Q: The target is alpha-1,2-fucosyltransferase from Chryseobacterium manosquense: MTQNKTVINIRRGDFYKENSCTPSSFDQVSYIKKVKNIYPELFYYPIEIVSDDIDWCINNFQFLDSVCFREKSSPVEDFIAICTAKNLIISNSTFSYWGGYVCKYLSKENIIIAPNFGSTLYHNHIAVQLHPEWSIVDVINK

The starting nanobody, numbered sequentially along its chain, is: QVQLQESGGGLVQAGGSLRLSCAASGNVSSIERIGWYRQAPGKEREFVAAIYRSGSTGYADSVKGRFTISRDNAKNTVYLQMNSLKPEDTAVYYCASNNQDYWGQGTQVTVSS

Structure prediction before any mutation:
């Protein structure tokens, strides 16, 4: 059931469009570089990038070795790829969080890295959204 | 706050073995991952091995098959069993928690030929 690879889920949506002024965004390239620096062991697996904007990922993640960009994939296929990852690095989106919950449910040995985003103002909301067994990386808000 | 203390270093001949310990204290419930790193004189610190709360592990290629990382949750201690040691394994070994926010002070491993 679990595939022996690292899946990086990049969710761009409306938060990263040029005209977006939402405070809910952060620098996803810097985030992935920070994860690689802290958790290099996760990048010793074959890497697959799953995203709603694969062209952006191709242009921005060339610093990763041995990367497969998942092209021409439906949202259901993307969700399955995320849920069956051995190692999963998620984005700050509901799609990503549900992928992380299912992935960890499928095996306690699966490793989930999540951004500590939106940690600021909401009483206990971040603790509720972030699974206690995930590894958290602080990110810089935009 | 988390405090980490390494121990178990020493002098050993090539081919020998050592077991390092990383004892954690303080807010140990916040520790999801312990990583071992090493730094030889004149070199940058490099990753060696990591272990997660779940028991999942990872190793640098240079130590795979020779080093084994393990954890004793009752003692809040992570072990690095180092076998078939080589002179190039000579370094100060450090453990670090989670996001590398907390580091131990290091333990010297010296492997003579």
């Amino acid at each position: 059931m679990t595939q022996n690879k690292t899946v990086i889920n990049i969710r761009r949506g409306d938060f990263y469009k040029e005209n977006s002024c939402t405070p809910s965004s952060f620098d996803q390239v810097s985030y992935i570089k920070k994860v690689k620096n802290i958790y290099p062991e996760l990048f010793y697996y074959p890497i697959e990038i799953v995203s709603d904007d694969i062209d952006w990922c191709i242009n921005n993640f060339q610093f990763l070795d041995s990367v497969c960009f998942r092209e021409k994939s439906s949202p259901v296929e993307d969700f399955i790829a995320i849920c069956t990852a051995k190692n999963l690095i998620i984005s700050n989106s509901t799609f990503s969080y549900w992928g992380g919950y299912v992935c960890k449910y499928l095996s306690k040995e699966n490793i989930i890295i999540a951004p500590n985003f939106g940690s600021t103002l909401y009483h206990n909301h971040i603790a509720v959204q972030l699974h206690p067994e995930w590894s958290i990386v602080d990110v810089i808000n935009k | 706050q988390v405090q980490l203390q390494e121990s178990g270093g020493g002098l050993v001949q090539a081919g020998g073995s050592l077991r390092l310990s990383c004892a954690a204290s303080g807010n140990v419930s916040s520790i999801e991952r312990i990583g071992w790193y090493r730094q030889a004189p004149g070199k940058e610190r490099e990753f060696v091995a990591a272990i997660y709360r779940s028991g999942s592990t990872g190793y640098a290629d240079s130590v795979k098959g020779r080093f084994t990382i393990s954890r004793d949750n009752a003692k809040n201690t992570v072990y690095l069993q180092m076998n078939s040691l080589k002179p190039e394994d000579t370094a100060v070994y450090y453990c670090a928690s989670n996001n590398q926010d907390y580091w131990g002070q290091g333990t010297q491993v010296t492997v003579s030929s």

A: All structures and outcomes here are computed predictions, with no binding measurements behind them.

Q: Would R33N and Y52V strengthen the binder's grip?

A: No, the predicted grip is far weaker. Binder R33, in CDR1, forms a salt bridge with target E41 and hydrogen-bonds to the target's I38 backbone. Binder Y52, in CDR2, hydrogen-bonds to the same glutamate and rests against target I111. With both replaced, the nanobody cannot be reliably placed.

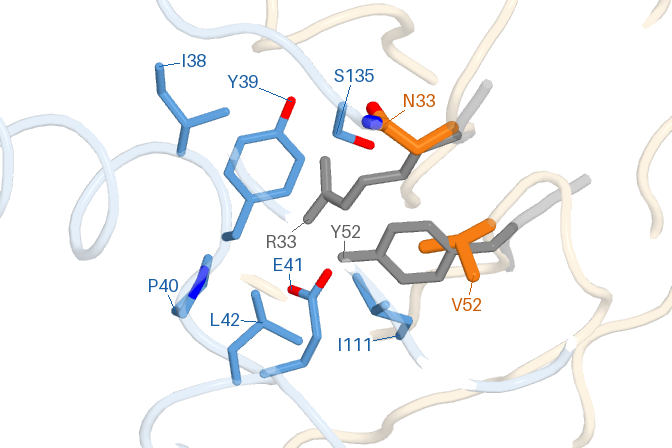
Y52V and R33N overlaid on the earlier pose near target I38 and E41, with old side chains gray, new ones orange and target residues blue. Each close-up shows one of several predicted models, with close polar atoms joined by dashes; only those that persist from model to model count as bonds in the text.

Q: Is binding preserved, improved or reduced following Y52M and Y59G?

A: Greatly reduced, in the prediction. Methionine lacks the ring and hydroxyl that tyrosine offers target E41. Binder Y59 only grazes target Y44, so Y52M seems the likelier cause, though the new contacts are uncertain.

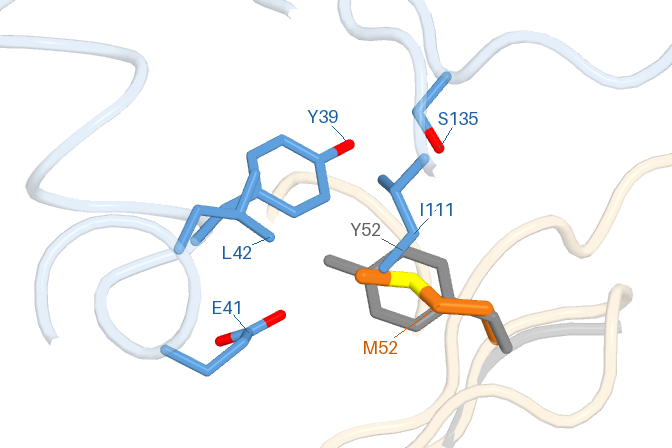
Y52M overlaid on the earlier pose near target E41 and I111.

Q: Is the variant with Y52V and S56N predicted to bind more strongly?

A: No, it is predicted to bind far more weakly, with no clear orientation. Binder S56 normally hydrogen-bonds to the target's E109 backbone, so two CDR2 attachments change at once.

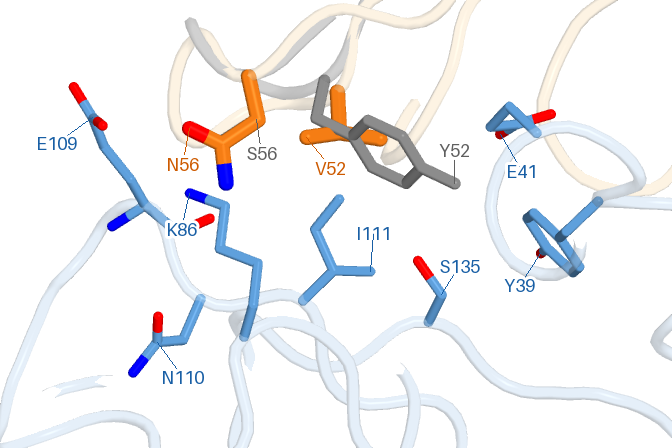
Y52V and S56N on the earlier pose, beside target E41 and E109.

Q: If Y52D and S56P were the only differences, would binding remain the same?

A: No, predicted binding drops sharply. The placement is unreliable, but aspartate may repel target E41, and proline cannot donate a hydrogen bond to target E109.

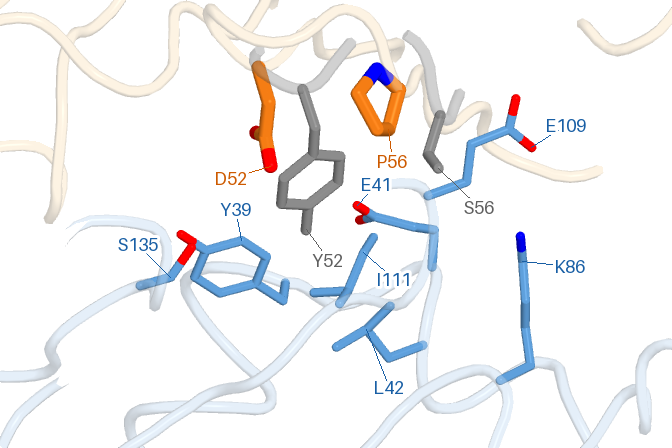
Y52D and S56P with target E41, E109 and I111.

Q: I'm thinking about A50L with Y52F. Worth it?

A: Probably not; binding is predicted to fall steeply, and no dependable complex emerges. Phenylalanine keeps the ring but lacks the hydroxyl for target E41. Binder A50 only just reaches that glutamate, and leucine might crowd it. Either mutation could be responsible.

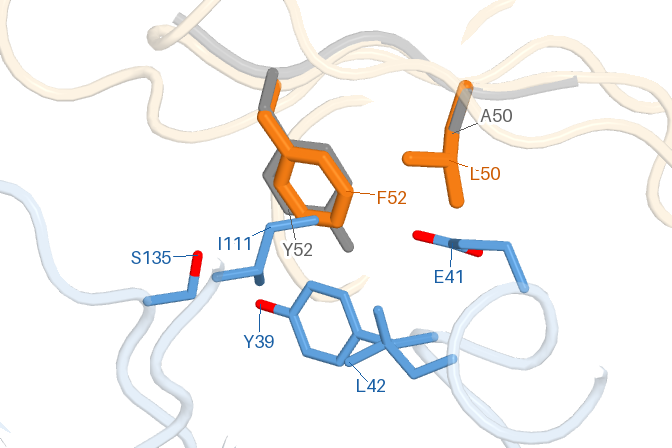
A50L and Y52F on the earlier pose, near target E41 and L42.

Q: Would Y52V and S56I tighten the grip?

A: No, the modelled grip is much weaker. Where the nanobody sits is unclear, but neither nonpolar side chain can replace the hydrogen bonds to target E41 and E109.

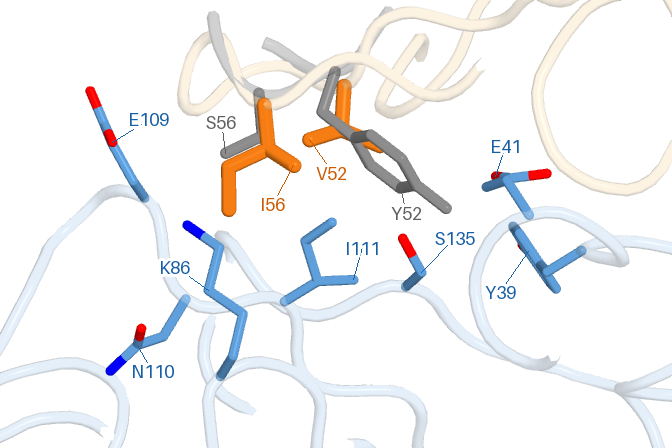
Y52V and S56I overlaid on the earlier pose beside target E41 and E109.

Q: Do R33S and S54T preserve, improve or reduce binding?

A: They greatly reduce predicted binding, leaving the arrangement unresolved even with binder Y52 intact. Binder S54 leans on target E109, and threonine is a modest change. Losing the arginine's salt bridge to target E41 plausibly matters more.

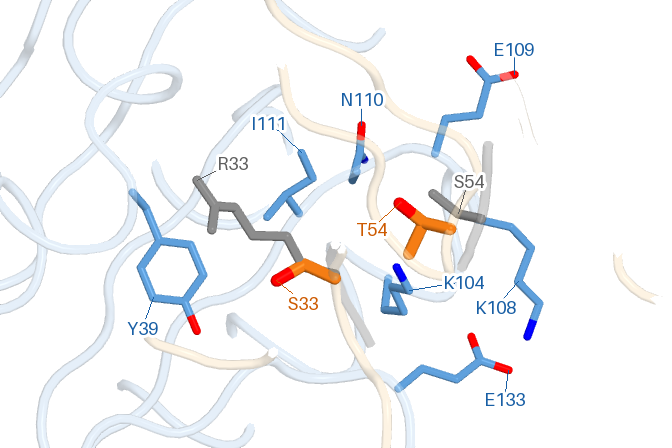
R33S and S54T on the earlier pose, near target Y39 and E109.

Q: Is the variant with N99S and Q100L expected to bind more strongly?

A: Yes, stronger binding is predicted, and it becomes the working design. Both original CDR3 residues lie against target I38. Leucine keeps that contact, plausibly a better nonpolar match, while serine hydrogen-bonds to target Y39 and the target's I136 backbone. The pair gains even though binder S56 loses its bond to target E109.

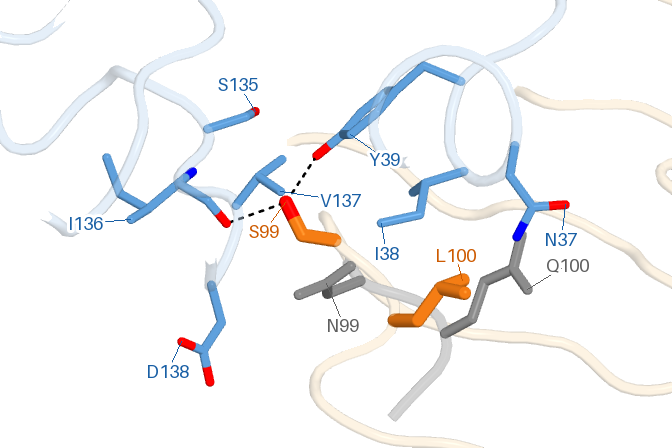
N99S and Q100L with target I38, Y39 and I136.

Q: If only Y52I and Y59L were added to this working design, would binding stay the same?

A: No, a large decrease is predicted, with no trustworthy placement. Isoleucine's side chain cannot hydrogen-bond to target E41, probably a greater loss than binder Y59's faint contact with target Y44.

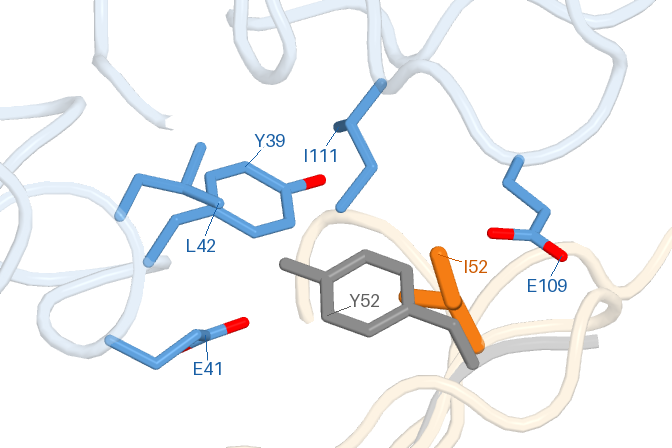
Y52I with target E41 and I111.

Q: What about Y52D with L100M? Worth it?

A: Probably not; predicted binding falls heavily, and the new contacts are uncertain. Methionine, like leucine, could suit target I38, but aspartate again replaces a partner of target E41 with a like charge.

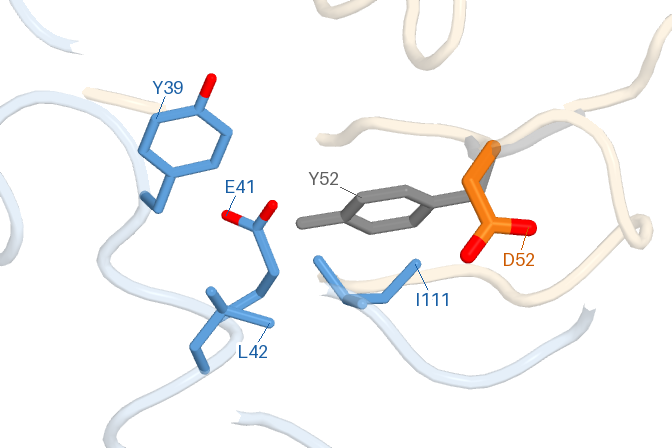
Y52D on the earlier pose, near target Y39 and E41.

Q: Would Y52S and S56H strengthen the grip?

A: No, it is predicted to weaken greatly, without a settled orientation. Binder S56 now only brushes target K86, so it has little contact to lose. Serine at binder position 52 is probably too short to span target E41 and I111.

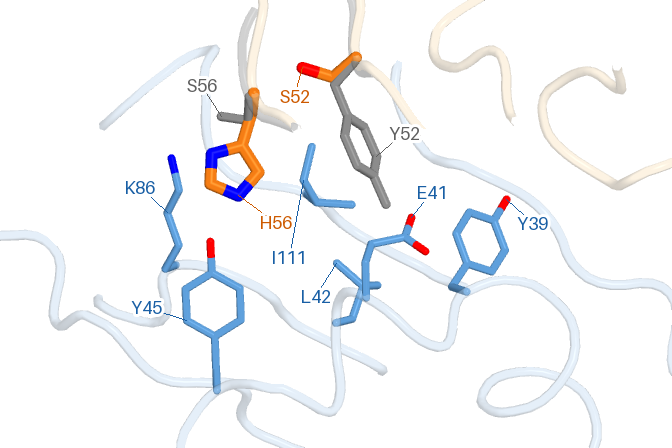
Y52S and S56H overlaid on the earlier pose near target E41 and K86.

Q: Is binding preserved, improved or reduced after E32N and S99E?

A: Improved, by prediction, and both are carried forward. Binder E32 only skims target E133 and S135. Asparagine settles against target E133 and hydrogen-bonds to the target backbone at P132 and W134, perhaps helped by the removal of a repelling charge. Binder E99 trades serine's hydrogen bonds for contact with target I38. Meanwhile, binder S56 regains its bond to target E109, and binder S54 stops leaning on that residue.

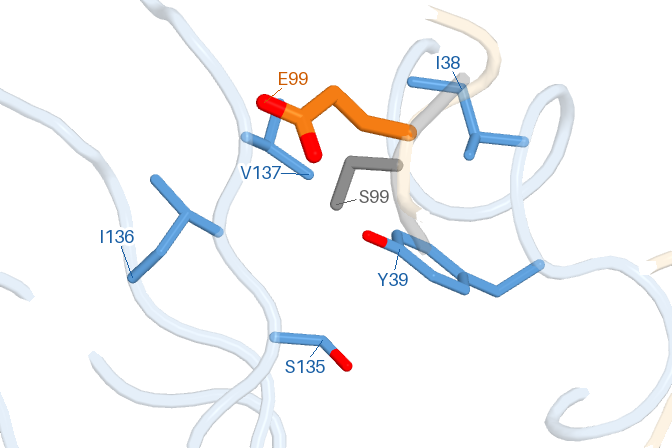
S99E with target I38, Y39 and I136.

Q: Is the variant with S54N and S56R predicted to bind more strongly?

A: Yes, computed binding improves, making this the working design. Binder position 54 goes from a glancing contact to hydrogen bonds with the target backbone at K108 and E109. Binder R56 keeps serine's backbone bond, adds hydrogen bonds to target Y45, N87 and the K86 backbone, and lies against target I111. Together, these apparently outweigh the nearby positive charge of target K86 and the lost contact between binder F47 and target Y44.

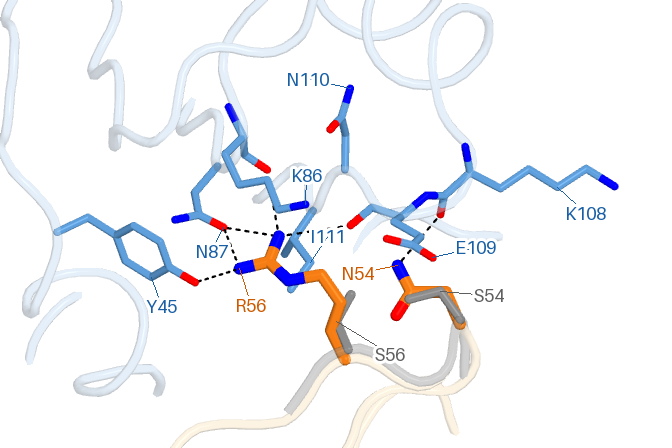
S54N and S56R with target Y45, K86, N87, K108 and E109.

Q: With Y52G and R56P as the only changes, would binding remain the same?

A: No, it is expected to decrease drastically, and the complex cannot be reliably modelled. Glycine offers target E41 no side chain, and proline cannot reproduce arginine's hydrogen bonds. Both might also distort CDR2.

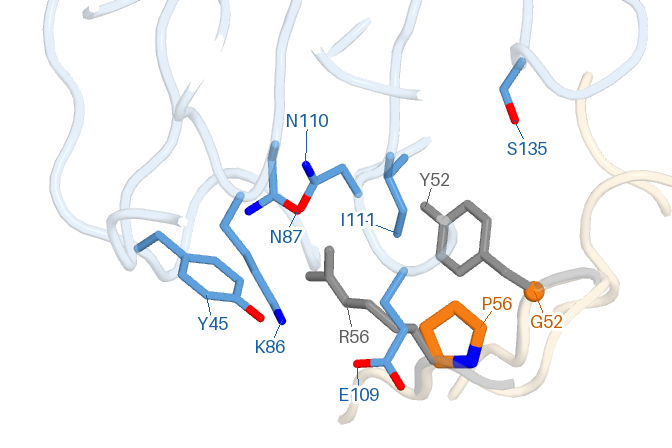
Y52G and R56P on the earlier pose, near target Y45, N87 and I111.

Q: I'm considering Y52W with E99S. Worth it?

A: Not for binding; little change is expected, so the working design stays. Tryptophan retains the hydrogen bond to target E41 and contact with I111, while also meeting target Y39, L42 and S135. Serine swaps glutamate's packing on target I38 and I136 for hydrogen bonds to target Y39 and the I136 backbone. Possibly offsetting this, binder N32 loses its bond to target P132 and its packing against E133.

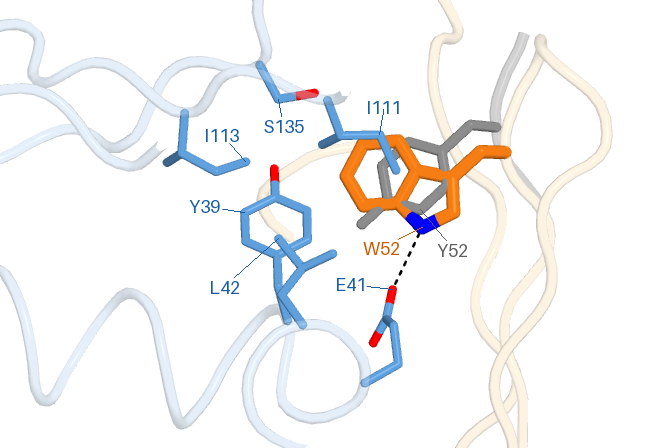
Y52W with target Y39, E41, L42 and I111.

Q: Would Y52W and L100N strengthen the grip?

A: No, predicted binding stays roughly level, and neither is kept. Tryptophan makes the same contacts, and binder N32 again loses the same ones. Asparagine scarcely reaches target I38, where leucine sits snugly, while binder F47 regains target Y44. Both variants suggest that another aromatic hydrogen-bond donor can stand in for tyrosine.

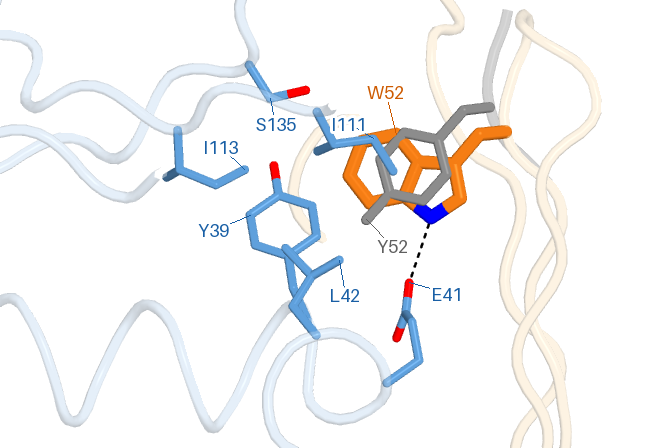
Y52W with target E41, I111 and S135.

Q: Is binding preserved, improved or reduced following N32R and Y52A?

A: Greatly reduced, according to the prediction. Alanine loses the bond to target E41 and hardly reaches I111. Arginine exchanges asparagine's backbone bonds for a hydrogen bond to target S135. Binder N54 also loses its bond to target K108, and a new one from binder E99 to target Y39 apparently cannot compensate.

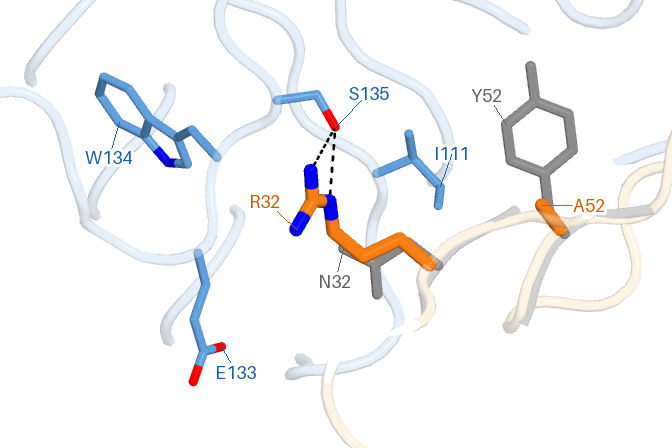
N32R and Y52A near target I111 and S135, with the old binder overlaid on the new pose.

Q: Which design is best overall?

A: The one carrying E32N, S54N, S56R, N99E and Q100L. It is predicted to bind far better than the start, with a confidently modelled interface: QVQLQESGGGLVQAGGSLRLSCAASGNVSSINRIGWYRQAPGKEREFVAAIYRNGRTGYADSVKGRFTISRDNAKNTVYLQMNSLKPEDTAVYYCASNELDYWGQGTQVTVSS

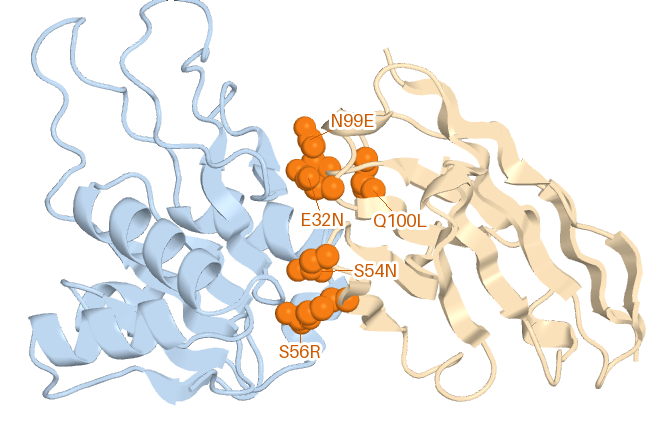
The final complex, with the target pale blue, the binder pale orange and side chains that differ from the start as orange spheres.

Q: What does this target want from a binder?

A: The predictions favor two partners for target E41: arginine at binder position 33, and an aromatic hydrogen-bond donor, tyrosine or tryptophan, at 52. In the binder's framework, F47 rests on target P40 and E41, and binder Y37 bonds to the target's I38 backbone.

Around that core, they favor side chains that hydrogen-bond to exposed target backbone: asparagine at binder positions 32 and 54, and a long-reaching arginine at 56. Binder E99 and L100 cover target I38, though these positions seem more tolerant.

They disfavor small, aliphatic or acidic residues at binder position 52, and shortening binder R33. Because the mutations come in pairs, each single-position preference remains an inference.